Mutations in a minibinder against a Nocardiopsis phage tail fiber protein

The target is a phage tail fiber protein from Nocardiopsis, or possibly one domain of it.

Target sequence: MAFQTVALDRTLEGLVAGAVTASMHTTDGGTTGTGEVTGGTYARQPITWDPASGGQIDAAAQITFDIPGGHTVTHLGLWDASGTPVWQGSIKLSTPESYGAAGTYTVLLVRVTQSDITPA

Starting minibinder: DRRRLRRLVEDPERLERLAAALAPGASPSVRRIFRRIAQVAREAAREVDTLEELAERTIALARKYGSVNVDPADLDEALRYIRPAILAL

Computed backbone of the complex, before any changes:
């Protein structure tokens, strides 16, 4: 027995309701969001989501981060809207990238998928 | 080409519709990628003079940018239809 698409989509809507800010990380962030890029003109970026469909949900727009030199980015992190934002987790980037000098990383599409046995 | 590039800016869904017409069997996953790549094309249209340049720039940007949880086969499929869709604007 498996959850139907309508249920998976509902779970995805609930998940992303608490994921409104994205960050770049040099690690998977652990349980608290460690390994975040720091320095230079780096800043977290807002993320918004299209409606979930087909067991998937896509960010509504591409996201560009300024990355100072001395970093290798590997994961995109997500945070909630609390006054002190709370770490929600991370997702591995398709292409890790090393920055010897400052540059940018643009994420064309952030997608989250849901299955029957899905941790947050 | 300038009129057609302006038409893309004025009707952002036109490119997505053309790509979908060329790929009537495309999955919902691929169709949502059409939408994202069409947005890249709309922005790139401000920097090019011809539809050929638009197609080249759009595909190059889409392949250069990163992604999260996007099946490479779906991205490749979407890109396969974007060039002819752009040239049909």

All structures and binding outcomes described here are computed predictions, not measurements.

1. The first variant mutates V to I at position 68, in the binder's strand. V68 packs against target I91 and V110 and forms backbone hydrogen bonds with L109 and R111. The predicted effect is negative. Isoleucine keeps these contacts and also reaches target L76, L93 and V107, but binder S67 loses hydrogen bonds to target S94. The larger side chain may fit only by disturbing its neighbor.

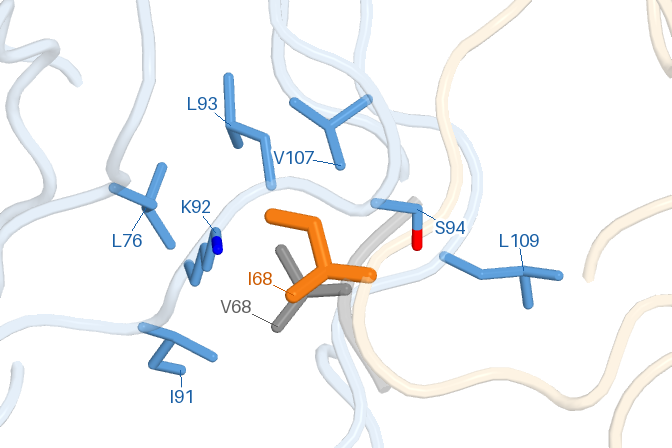
V to I at position 68 near target I91, L93 and V107, with the old side chain gray, the new one orange and target residues blue. Here and below, any dashes link polar atoms that lie close in one sampled model; only those that persist from model to model count as bonds in the text.

2. Y to R at position 65 replaces a binder loop residue that rests on target T106 and L108. This variant is predicted to bind more weakly. Arginine keeps both contacts and adds a hydrogen bond to target Q62, while the backbone of binder S29 loses its bond to target R111. A flat ring probably covers this patch better than a flexible, charged chain.

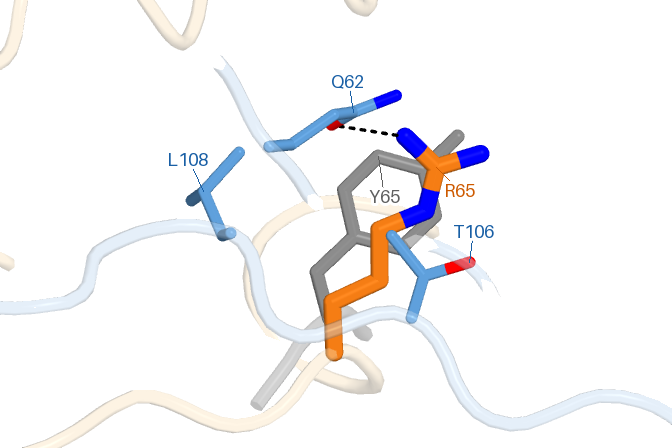
Y to R at position 65, with target Q62, T106 and L108.

3. S to T at position 67 alters a strand residue that hydrogen-bonds to target S94 through both backbone and side chain. The variant comes out ahead in the prediction and becomes the best design so far. Threonine preserves those bonds and adds packing against target L108. It likely helps by keeping the hydroxyl while adding a methyl group, in a branched shape that suits strands.

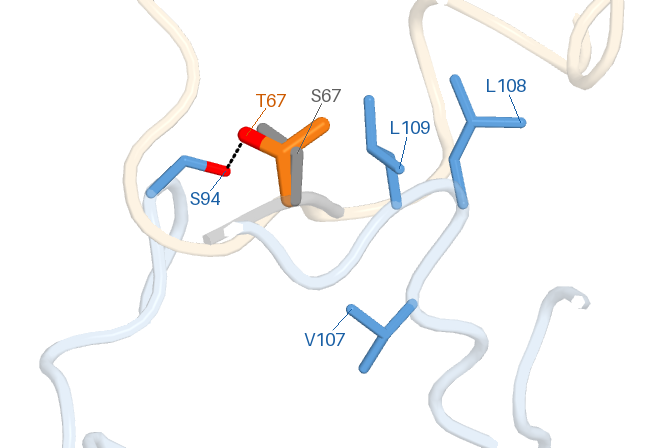
S to T at position 67, with target S94 and L108.

4. V to D at position 68 puts an acid where the binder meets target I91 and V110. The mutation is expected to reduce affinity sharply, and it is not kept. No reliable bound arrangement emerges. Burying a charge among hydrophobic side chains is probably costly, and aspartate is also a poor strand former.

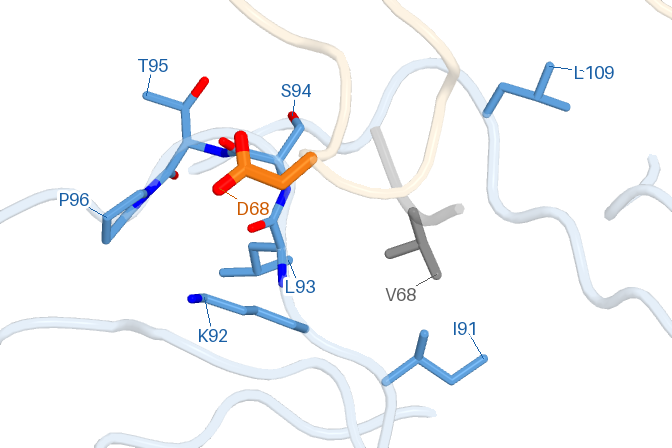
V to D at position 68, overlaid on the earlier design's pose, with target I91, L93 and L109.

5. V to T at position 68 swaps a methyl group for a hydroxyl at the same site, against target I91 and V110. The predicted effect is positive, and T68 joins T67 in the best design so far. Threonine gives up V110 but retains I91 and the backbone pairing, and gains a hydrogen bond to the backbone of target R111. Binder V70 now packs on R111 too. The site seems to suit a small, branched, uncharged residue whose hydroxyl can find a partner.

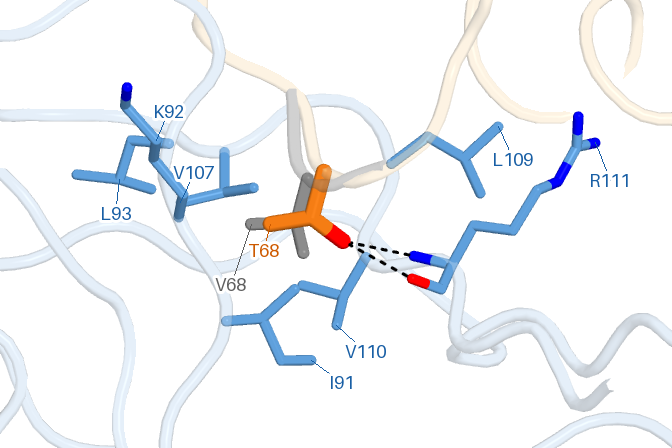
V to T at position 68, with target I91, V110 and R111.

6. R to T at position 32, in the binder's third helix, removes an arginine that hydrogen-bonds to target Q56 and forms a salt bridge with D58, but lies near the positive R111. Predicted binding is essentially unchanged, so R32 stays. Threonine packs on target L109 instead, while binder S29 loses its backbone bond to R111 and T67 its contact with L108. The salt bridge appears dispensable, perhaps because repulsion from R111 offsets it.

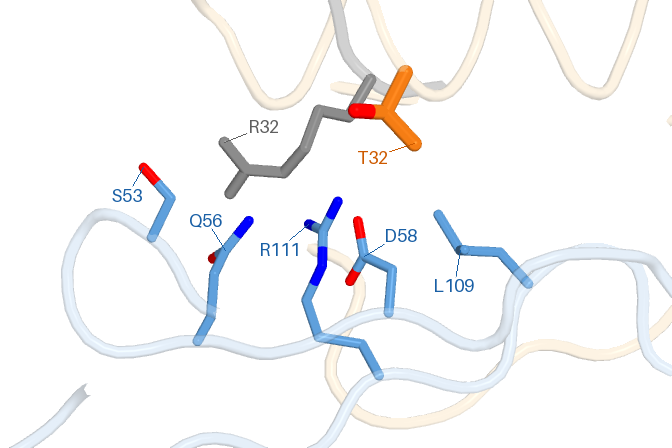
R to T at position 32, with target Q56, D58, L109 and R111.

7. I to W at position 37 enlarges a helix residue that only grazes target L108. The variant falls far behind in the prediction. Tryptophan does pack on L108, but binder T67 no longer does. That exchange hardly explains so large a loss; the bulky ring may crowd the binder's own helix and strand.

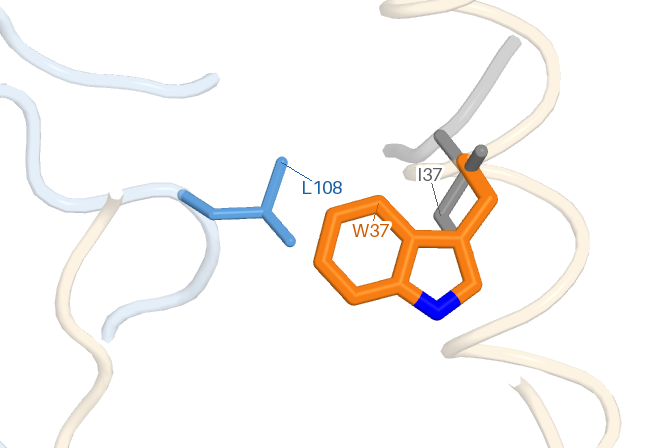
I to W at position 37, with target L108.

8. This variant combines A to L at position 20, R to E at position 32 and A to S at position 88. Neither alanine has a lasting target contact, whereas R32 engages target Q56 and D58. Much weaker binding is predicted. E32 packs on target L109 but sits near the acidic D50 and D58. Binder S29 and T68 lose backbone bonds to target R111, and binder R36 leaves target A60. Repulsion could contribute, as could changes within the binder from L20 and S88, which still make no steady contact. No one mutation can be blamed.

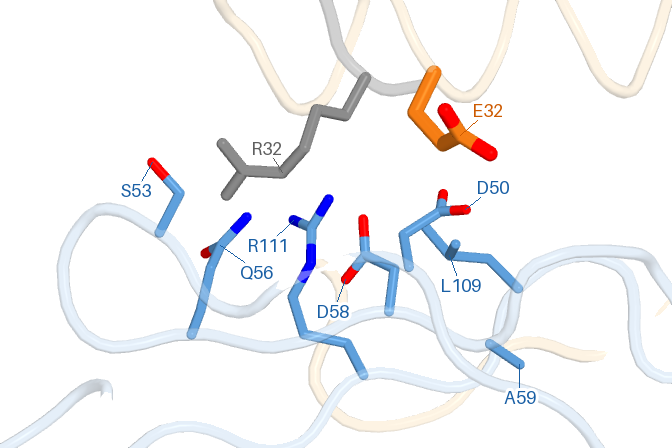
R to E at position 32, with target D50, Q56, D58 and L109.

9. K to H at position 64 changes a residue in the binder's fourth helix that has no consistent target contact. The predicted effect is neutral, and lysine is retained. Histidine brushes target E97, and binder S29 gains a hydrogen bond to target Q56. The position seems too peripheral for this exchange to matter.

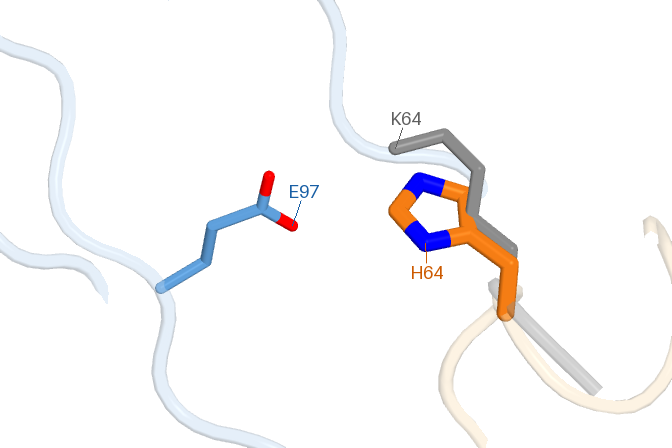
K to H at position 64, with target E97.

10. A to L at position 20 and R to E at position 32 return, now with A to I at position 62. Binder A20 has no regular target contact, R32 bonds to target Q56 and D58, and A62 lightly touches target L108. The variant comes out level in the prediction and is not adopted. I62 packs on L108 and E32 again lies near target D50 and D58. Binder R36 loses packing on target A60 and L109, and S29 its backbone bond to R111. L20 and E32 can evidently be tolerated together, so the loss in variant 8 may reflect S88, the absence of I62, or both.

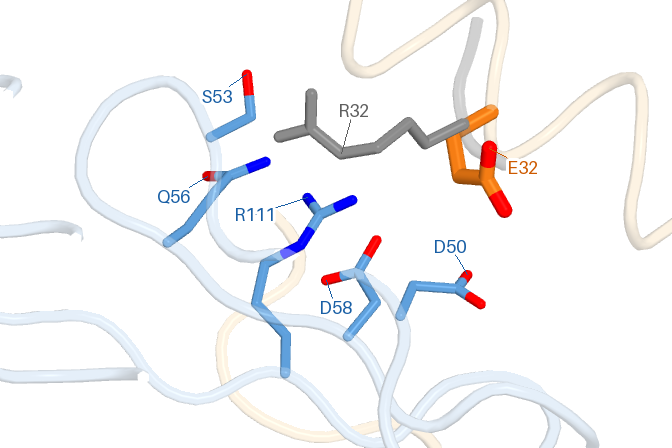
R to E at position 32, with target D50, D58 and R111.

11. The next mutations are R to S at position 32, R to I at position 36 and N to E at position 69. Beside R32 and its bonds to target Q56 and D58, R36 forms a salt bridge with target D50, bonds to the A59 backbone and packs on A60, A61, L108 and L109. Binder N69 packs on target R111 and bonds to its backbone. Together the mutations are expected to reduce affinity. The binder shifts: S32 bonds to D58, I36 keeps only L109, and E69 scarcely reaches R111. Binder R31 and R35 take over the bonds to D50 and A59, but S29 loses target R111 and Y65 loses target T106. These substitute contacts apparently fall short, though the individual effects cannot be separated.

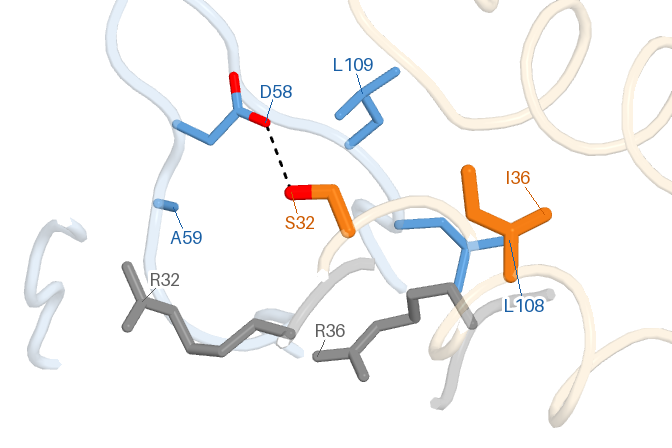
R to I at position 36 and R to S at position 32, with the old binder overlaid on the new pose, beside target D58, A59, L108 and L109.

12. R to Q at position 36 is combined with K to R at position 64 and T to N at position 68. Binder R36 links target D50, A59 and nearby hydrophobic residues, K64 has no steady partner, and T68 pairs with target L109 and R111. The predicted effect is strongly negative, with no dependable binding pose. Losing the charge at 36 and the branched shape at 68 are both plausible causes, but neither is tested alone here.

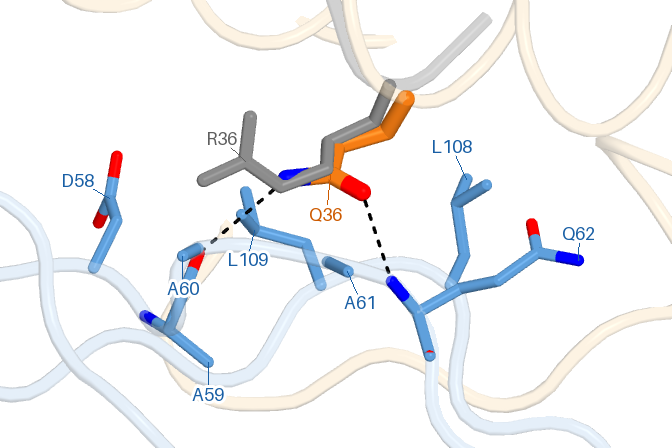
R to Q at position 36, with target A59, A60, L108 and L109.

13. Q to R at position 39 replaces a helix residue that hydrogen-bonds to the backbone of target Q62. The prediction barely moves, and Q39 remains. Arginine finds no stable target contact, which suggests that the original bond contributes little.

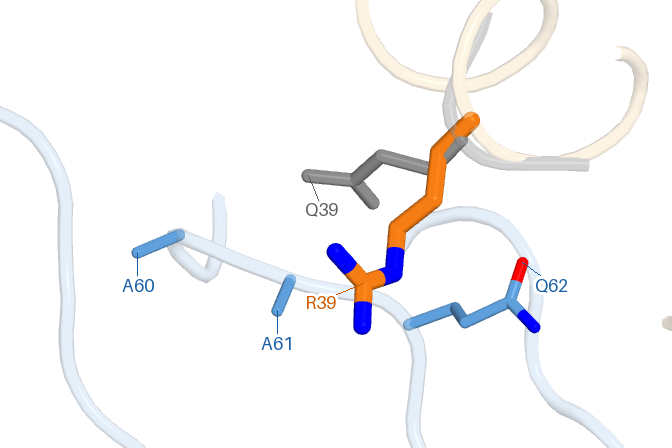
Q to R at position 39, with target A60, A61 and Q62.

14. R to K at position 36 changes only the residue spanning target D50, A59, A60, A61, L108 and L109. The variant is predicted to bind about as tightly, so arginine stays. Lysine keeps all these partners except A61. Binder S29 trades a hydrogen bond to target R111 for one to Q56, and binder Q39 bonds to the target A60 backbone. A long chain with a positive tip seems sufficient here.

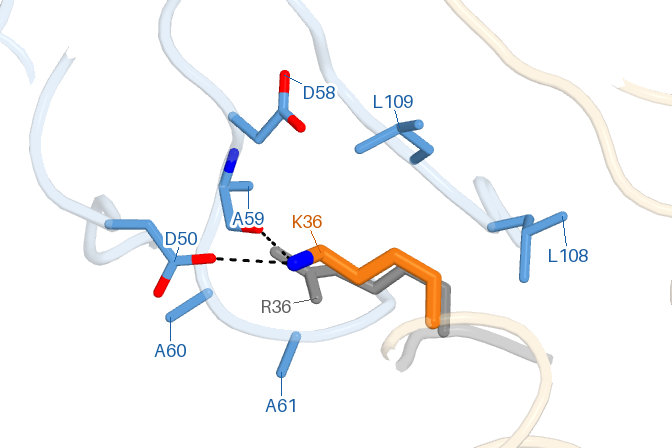
R to K at position 36, with target D50, A59, L108 and L109.

15. E to D at position 43 shortens a helix residue that hydrogen-bonds to target Q62. No real change in affinity is expected, and E43 is kept. Aspartate only just reaches Q62, so this bond also looks optional.

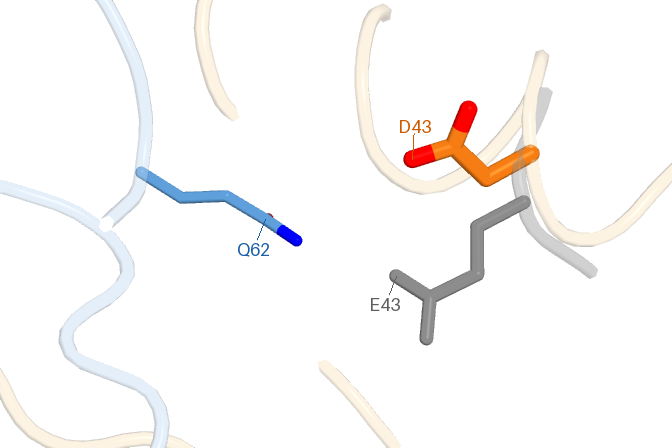
E to D at position 43, with target Q62.

16. This variant carries V to S at position 40, T to M at position 68 and N to Q at position 69. Binder V40 skims target Q62 and L108, T68 packs on target I91, and both T68 and N69 bond to the target R111 backbone. It comes out far behind in the prediction, and no convincing complex forms. A long methionine fitting poorly at 68 would agree with variant 1, but the other mutations may share responsibility.

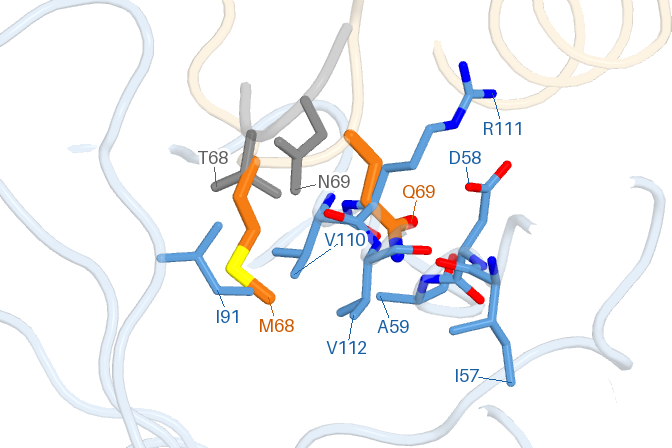
T to M at position 68 and N to Q at position 69, overlaid on the earlier design's pose, with target I91, V110 and R111.

17. G to M at position 66 adds a side chain where the binder's strand makes backbone hydrogen bonds with target T106 and L108. The mutation is expected to reduce affinity greatly, and the binder has no well-defined placement. Glycine probably allows a close approach, or a backbone conformation, that methionine cannot.

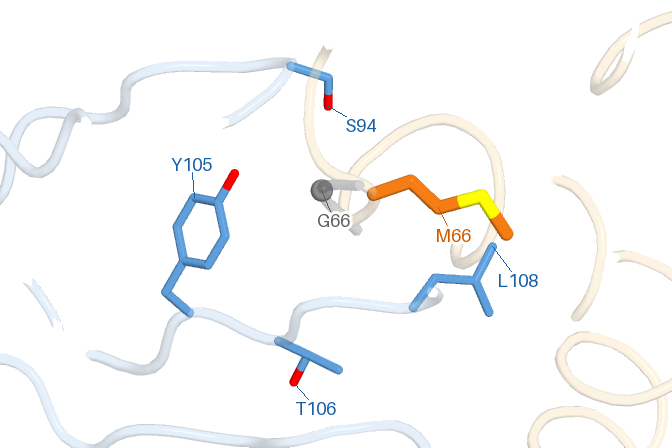
G to M at position 66, overlaid on the earlier design's pose, with target Y105, T106 and L108.

18. D to S at position 1, R to E at position 32 and F to Y at position 34 are made together. Of the old residues, only R32 steadily touches the target, bonding to Q56 and D58. The variant is predicted to bind more tightly, and all three mutations are carried forward. S1 and Y34 make no lasting target contact, and E32 again sits near target D50 and D58. Binder S29 loses its backbone bond to target R111, while R36 and V70 lose packing on target A60 and R111, respectively. The contacts do not explain the gain. Since E32 also appears in a much weaker and an unchanged variant in these predictions, it cannot be credited alone.

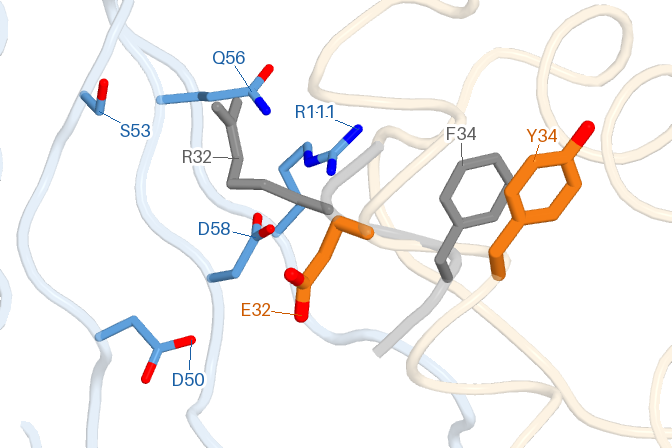
R to E at position 32 and F to Y at position 34, with target D50, D58 and R111.

Variant 18 is the best design overall, carrying S1, E32, Y34, T67 and T68. It comes out far ahead of the starting design in the prediction, with a confidently modelled interface.

Final sequence: SRRRLRRLVEDPERLERLAAALAPGASPSVREIYRRIAQVAREAAREVDTLEELAERTIALARKYGTTNVDPADLDEALRYIRPAILAL

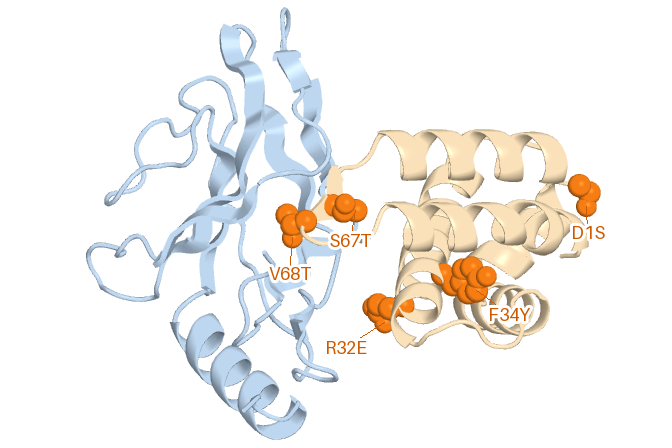
The final complex, with the target pale blue, the binder pale orange and side chains that differ from the start as orange spheres.

Against this target, the predictions favor a short binder strand whose backbone pairs with target T106, L108, L109, R111 and S94. They favor glycine at binder position 66, threonine at 67 to bond with target S94, and threonine at 68 to touch I91 and bond to the R111 backbone. On either side, binder Y65 covers target T106 and L108, while binder N69 and V70 hold R111 and L109. From the helix, a long, positive residue at position 36, arginine or lysine, reaches target D50 and the A59 backbone and packs on L108.

Binder positions 32, 39, 43 and 64 appear more permissive, although K64 forms a salt bridge with target E97 in the final model. The predictions disfavor a larger or acidic residue at 68, methionine at 66, arginine at 65 and tryptophan at 37. Added contacts are not expected to help when they come at the expense of the strand's fit.